# Swaps at a nanobody interface with a heavy metal-associated domain

The target, a heavy metal-associated domain protein from Mobiluncus, or possibly one domain of it: MARVTLKLWGLTCDKCVQHVTEDLSELEGVDSVEITRGEDKSGTAVVTGAAIPADEVLIETVKGAGDYTVEAIERQ

The starting nanobody, numbered sequentially and not by an antibody scheme: QWQLVESGGGLVQAGGSLRLSCTASGFTLSENDNAWYRQTAGNEREWVAFIDDEGRIYYAKSVKGRFTISRDNAKNTVYLQMNSLKPEDTAVYYCATSEETPTFPLLAHWGQGTPVTVSS

Folding the sequences together gives this model.
């Protein structure tokens, strides 16, 4: 299982977290997504899966869920 | 001398279809990630569809089920089949490709764009 951590911005409420989680989880190759809100509008998404999509797909999926952005990506 | 050339744009009525093409010369599309983006005046480019070097395909939520990306490796061409077009799909469509698969990707190469207008 591969793991990717996304540093997110624009998370203003729990519904925002739910929308991003749902959209990332629908991607082929993704098994689970856990998002933890940080301070202000920040958050961290941990994406786990057998074949996690390219960084650009992850970034654009987050942007497509609403007014959210990916500030950093770390693959493990 | 490598290039990306988009074609196939034009004027179409809502509910209609168009097929966009993006042909590469000077490099091989299938060894790279390929994407379609679109842009309306005064806005940032919006992602539409993505096909990676392994052939995995992803779509933006707004076009999923209506648009199909595909690649013909023999012709070194990536396509975007656009069905059930809406006025909201009106934009200049760009194809783009990466030079490599980086941890923090930049689509490094872009075509000139092909305009699509969907009238109601």
């Amino acid at each position: 299982m591969a793991r990717v951590t996304l540093k997110l911005w624009g998370l203003t409420c729990d519904k925002c977290v739910q929308h991003v989680t749902e959209d990332l989880s629908e991607l082929e190759g993704v098994d689970s997504v856990e998002i933890t809100r940080g301070e202000d509008k920040s958050g961290t998404a941990v994406v786990t899966g057998a074949a996690i999509p390219a960084d650009e797909v992850l970034i654009e999926t987050v942007k497509g869920a609403g007014d959210y952005t990916v500030e950093a990506i770390e693959r493990q | 001398q490598w290039q990306l050339v988009e074609s196939g744009g034009g004027l179409v009525q809502a509910g209609g279809s168009l097929r966009l093409s993006c042909t590469a010369s000077g490099f091989t599309l299938s060894e790279n990630d390929n994407a379609w983006y679109r842009q309306t005046a005064g806005n940032e480019r919006e992602w539409v569809a993505f096909i990676d070097d392994e052939g995995r395909i992803y779509y933006a939520k707004s076009v999923k089920g209506r648009f199909t990306i595909s690649r013909d490796n023999a012709k070194n061409t990536v396509y975007l089949q656009m069905n059930s077009l809406k006025p909201e799909d009106t934009a200049v469509y760009y194809c783009a490709t990466s030079e490599e698969t980086p941890t923090f990707p930049l689509l490094a190469h872009w075509g000139q764009g092909t305009p699509v207008t969907v009238s109601s």

The site centres on an acidic target helix bearing Glu56, Val57 and Glu60, and on the preceding loop, Ala51 to Ala54. The binder meets it with framework residues Tyr37 and Trp47 and with its CDR2 and CDR3 loops. All structures here are computed, and each effect comes from comparing modelled interfaces, not from measurement. Every swap is in the binder, and each mutant is built on and compared with the running best.

## Contacts from CDR2 and CDR3

The first mutant, arginine 56 to phenylalanine with leucine 107 to valine, is predicted to be harmful. Arg56 hydrogen-bonds to the backbone of target Ala51, which a phenyl ring cannot do, and Leu107 rests against target Glu56. The mutant cannot be placed reliably, so its contacts are unknown.

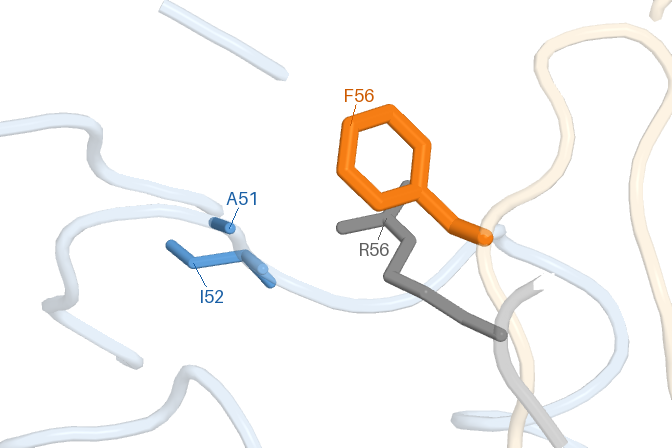
Arginine 56 to phenylalanine, with the old side chain gray, the new one orange and target Ala51 and Ile52 blue. Throughout, dashed lines are the polar contacts of just the one model drawn; the description keeps to bonds found in a majority of the models.

Swapping isoleucine 57 to threonine and phenylalanine 104 to tyrosine is predicted to be helpful, and both carry forward. Phe104 lies against target Ile73, whereas neither new residue holds a steady contact. Binder Leu106, however, now meets target Asp55 and Glu56, so CDR3 may have resettled.

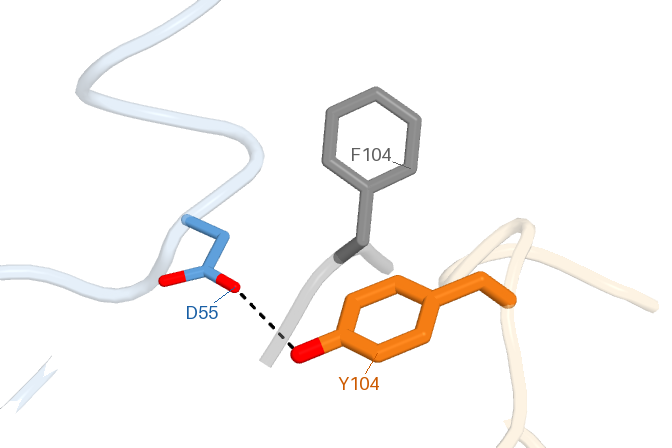
Phenylalanine 104 to tyrosine near target Asp55, with the old binder laid onto the new pose.

Severe harm is predicted for phenylalanine 50 to isoleucine, arginine 56 to phenylalanine and leucine 107 to tyrosine together. Phe50 covers target Ala54, Glu56 and Val57, a surface that isoleucine may be too small to span. Arg56's hydrogen bond is also forfeited, and no dependable binding geometry emerges.

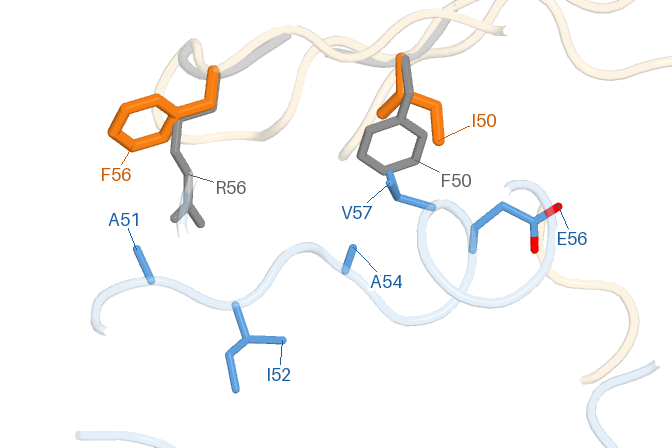
Phenylalanine 50 to isoleucine and arginine 56 to phenylalanine, overlaid on the earlier pose by target Ala51, Ala54, Glu56 and Val57.

The mutant combining arginine 56 to lysine, tyrosine 58 to methionine and leucine 106 to aspartate is predicted to be very harmful. Its placement is uncertain, but it gives up the Tyr58 ring lying on target Pro53 and Val57. Asp106 would also bring a negative charge toward target Asp55 and Glu56, plausibly repelling them.

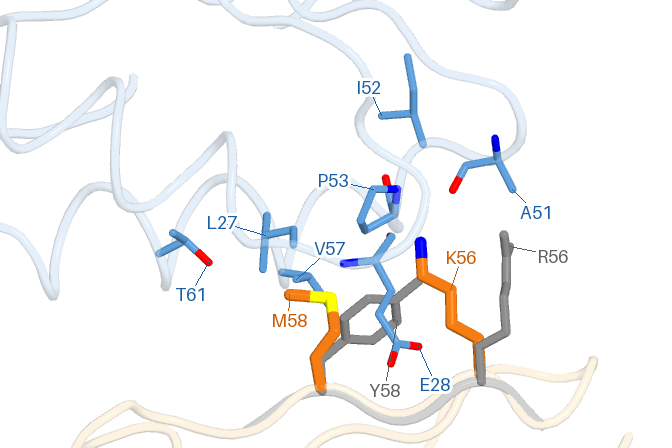
Tyrosine 58 to methionine and arginine 56 to lysine, overlaid on the earlier pose by target Ala51, Pro53 and Val57.

Arginine 56 to glycine, paired with tyrosine 104 to asparagine, is predicted to be strongly harmful, leaving the complex poorly defined. Tyr104 has no steady partner at this stage, so suspicion falls on the lost bond to target Ala51, though either swap could disturb its loop.

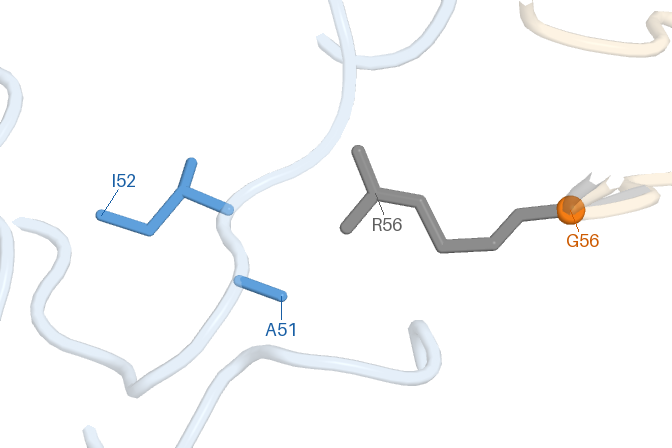
Arginine 56 to glycine, overlaid on the earlier pose by target Ala51 and Ile52.

Changing arginine 56 to phenylalanine and leucine 106 to arginine is predicted to be highly harmful. A positive charge might seem suited to Leu106's neighbours, target Asp55 and Glu56. Yet the bond to target Ala51 goes too, and without a trustworthy model Arg106 cannot be judged separately.

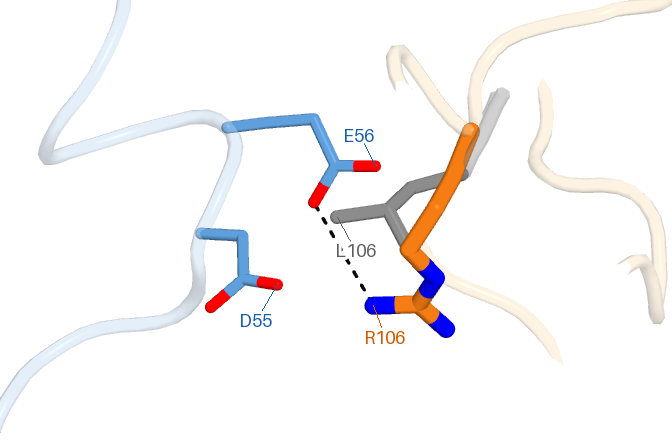
Leucine 106 to arginine beside target Asp55 and Glu56.

## Around the target helix and its preceding loop

Together, aspartate 52 to leucine and serine 98 to tyrosine are predicted to be helpful, and they enter the running best. Neither old residue has a steady contact, whereas Leu52 grazes target Pro53, Ala54 and Val57, and Tyr98 leans on target Glu56. Nearby, binder Asp33 reaches target Glu56, binder Phe50 trades target Ala54 for Glu60, and binder Arg56 bonds to the backbone of target Glu28. Filling space while removing an acid probably suits this acidic surface.

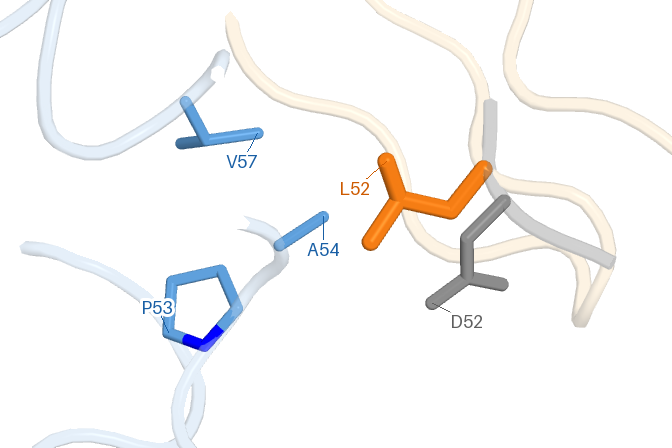
Aspartate 52 to leucine beside target Pro53, Ala54 and Val57.

For glutamate 54 to aspartate, proline 102 to alanine and threonine 103 to glycine, the predicted effect is helpful, and all three are kept. None steadily touches the target before or after. Binder Leu52 and Leu106 settle onto target Pro53 and Ile59 respectively, suggesting an indirect effect through loop shape.

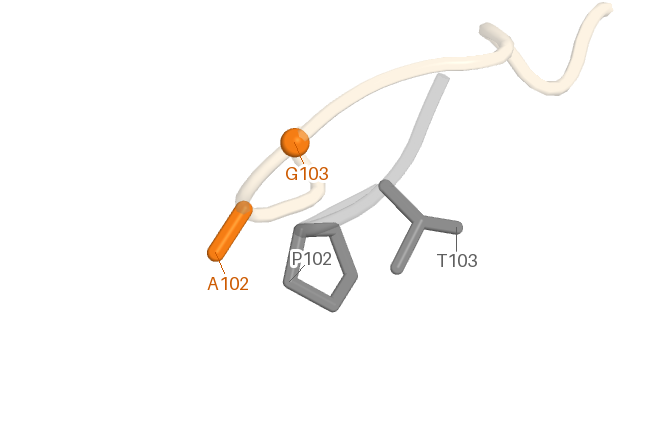
Threonine 103 to glycine and proline 102 to alanine, with no target residue close enough to draw.

A mutant with phenylalanine 50 to aspartate, tyrosine 98 to asparagine and tyrosine 104 to isoleucine is predicted to be severely harmful. In the running best, Tyr104 now lies against target Ile59, Glu71 and Ile73 and bonds to the backbone of target Val70. The mutant, which finds no convincing position, removes this ring and both of those over target Glu56. Asp50 would probably also be repelled by target Glu56 and Glu60.

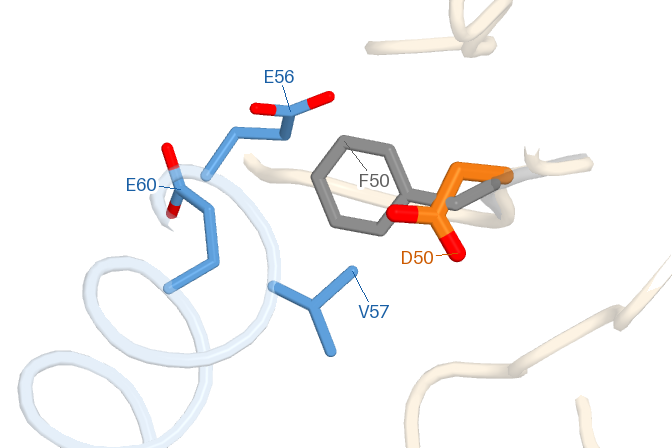
Phenylalanine 50 to aspartate, overlaid on the earlier pose by target Glu56, Val57 and Glu60.

Taking arginine 56 to valine, tyrosine 98 to histidine and tyrosine 104 to methionine is predicted to be very harmful. The new contacts are unresolved, but the Val56 and Met104 side chains cannot donate hydrogen bonds to target Ala51 and Val70, which may loosen both ends of the interface.

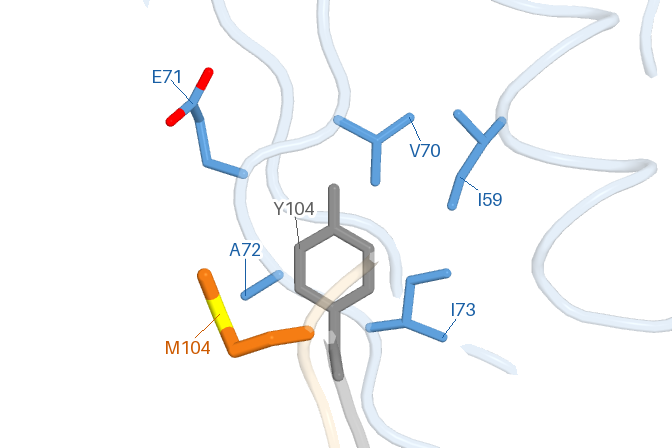
Tyrosine 104 to methionine beside target Ile59, Val70, Glu71 and Ile73.

With phenylalanine 50 to valine and arginine 56 to serine, the prediction is one of great harm. Phe50 spans target Glu56, Val57 and Glu60, while Arg56 reaches target Glu28 and Ala51. Shorter side chains presumably fall short, although the modelled complex is too uncertain to show it.

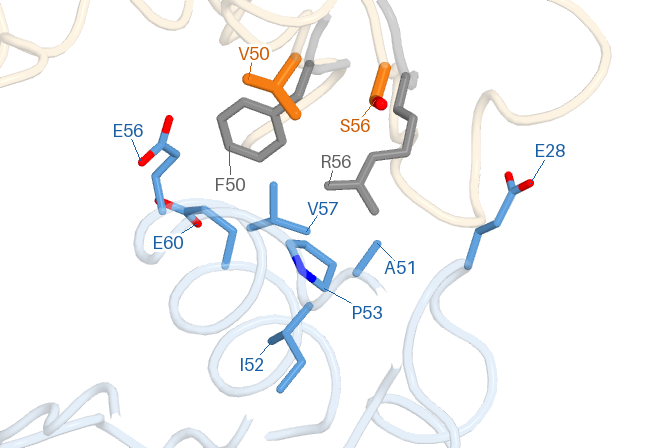
Arginine 56 to serine and phenylalanine 50 to valine near target Glu28, Ala51, Glu56, Val57 and Glu60.

Leucine 52 to tyrosine plus tyrosine 58 to phenylalanine is predicted to be strongly harmful, with no clear docking arrangement. Tyr52 may be too bulky for the spot Leu52 occupies on target Pro53 and Ala54. Phe58 keeps the ring but lacks the hydroxyl for bonding to the backbone of target Glu28.

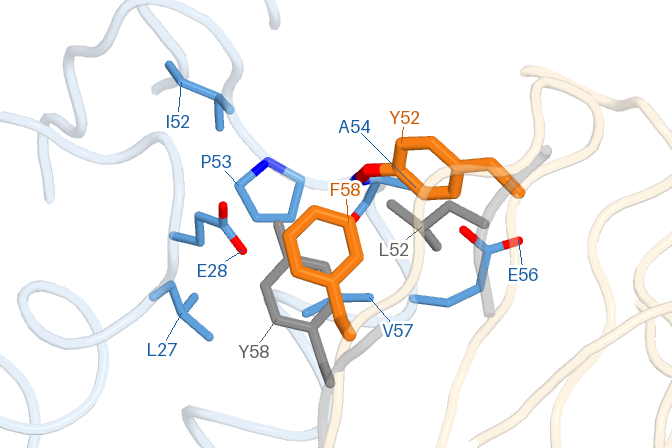
Tyrosine 58 to phenylalanine and leucine 52 to tyrosine near target Glu28, Pro53, Ala54 and Val57.

## The CDR3 periphery and the surroundings of target Glu56

The swaps glutamate 100 to lysine and leucine 107 to isoleucine are predicted to be helpful, and both stay. Contacts do not explain this: Leu107 no longer holds onto the target, and neither do Glu100 or the replacements. A more positive binder may simply complement the acidic site.

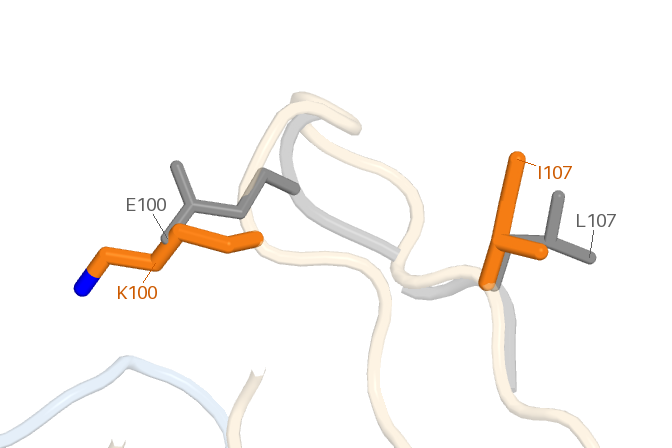
Glutamate 100 to lysine and leucine 107 to isoleucine, with no target residue close enough to draw.

Pairing leucine 52 to serine with tyrosine 98 to phenylalanine is predicted to be highly harmful. Ser52 loses the contacts with target Pro53 and Ala54, while Phe98 still touches target Glu56. Binder Phe50 slips from target Glu60 back to Ala54, and binder Leu106 leaves target Asp55. Lost nonpolar contact, the missing hydroxyl or both could be responsible.

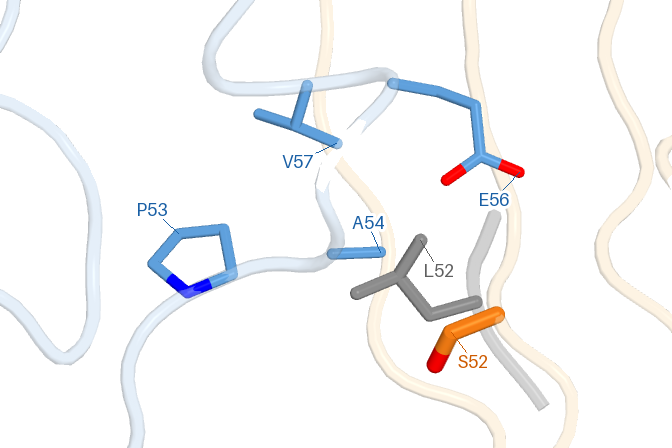
Leucine 52 to serine beside target Pro53, Ala54, Glu56 and Val57.

Aspartate 33 to asparagine with leucine 106 to tyrosine is predicted to be helpful, giving a new running best. In CDR1, Asp33 holds a negative charge close to target Glu56, whereas neutral Asn33 hydrogen-bonds to it, plausibly turning repulsion into attraction. Tyr106 gives up the leucine's contacts, but binder Pro105 takes over target Asp55 and Glu56 and adds Ile59. Either change may contribute.

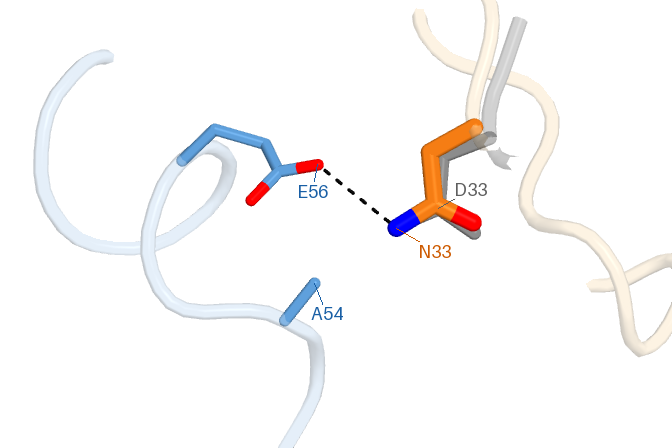
Aspartate 33 to asparagine beside target Ala54 and Glu56.

Combining asparagine 33 to serine with tyrosine 98 to phenylalanine is predicted to be very harmful. Ser33 still bonds to target Glu56, and Phe98 still rests on it. Binder Arg56 loses its contact with target Glu28 as binder Leu52 regains target Ala54, which hardly explains so large an effect. Both Phe98 mutants fare badly, hinting that the tyrosine hydroxyl matters.

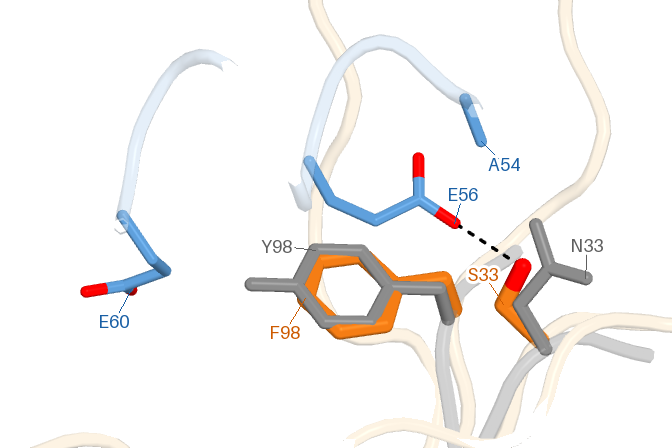
Asparagine 33 to serine and tyrosine 98 to phenylalanine near target Ala54, Glu56 and Glu60.

## The interface as a whole

The overall best is the mutant that introduces Asn33 and Tyr106, retaining Leu52, Asp54, Thr57, Tyr98, Lys100, Ala102, Gly103, Tyr104 and Ile107. Its interface is confidently modelled and predicted to be far better than the starting one.

Its sequence: QWQLVESGGGLVQAGGSLRLSCTASGFTLSENNNAWYRQTAGNEREWVAFILDDGRTYYAKSVKGRFTISRDNAKNTVYLQMNSLKPEDTAVYYCATYEKTAGYPYIAHWGQGTPVTVSS

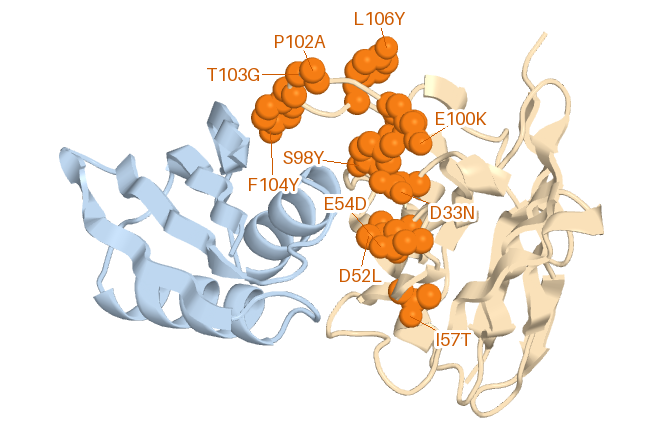
The final complex, with the target pale blue, the binder pale orange and side chains that differ from the start as orange spheres.

Against the target helix, the predictions favor aromatic binder residues: Tyr37 and Trp47 on target Glu60, Phe50 across the middle, and Tyr98 on target Glu56, which also takes a neutral hydrogen-bond donor, binder Asn33. Compact nonpolar side chains flank them, Leu52 on target Pro53 and Pro105 on target Asp55, Glu56 and Ile59. At the edges, binder Arg56, Tyr58 and Tyr104 bond to the target backbone at Ala51, Glu28 and Val70 respectively, and binder Lys61 forms a salt bridge with target Asp23.

The predictions disfavor acids facing the helix, smaller residues at binder position 50, replacement of Arg56, and loss of the hydroxyl from Tyr58 or Tyr98. Because every swap comes with others, each of these preferences remains an inference.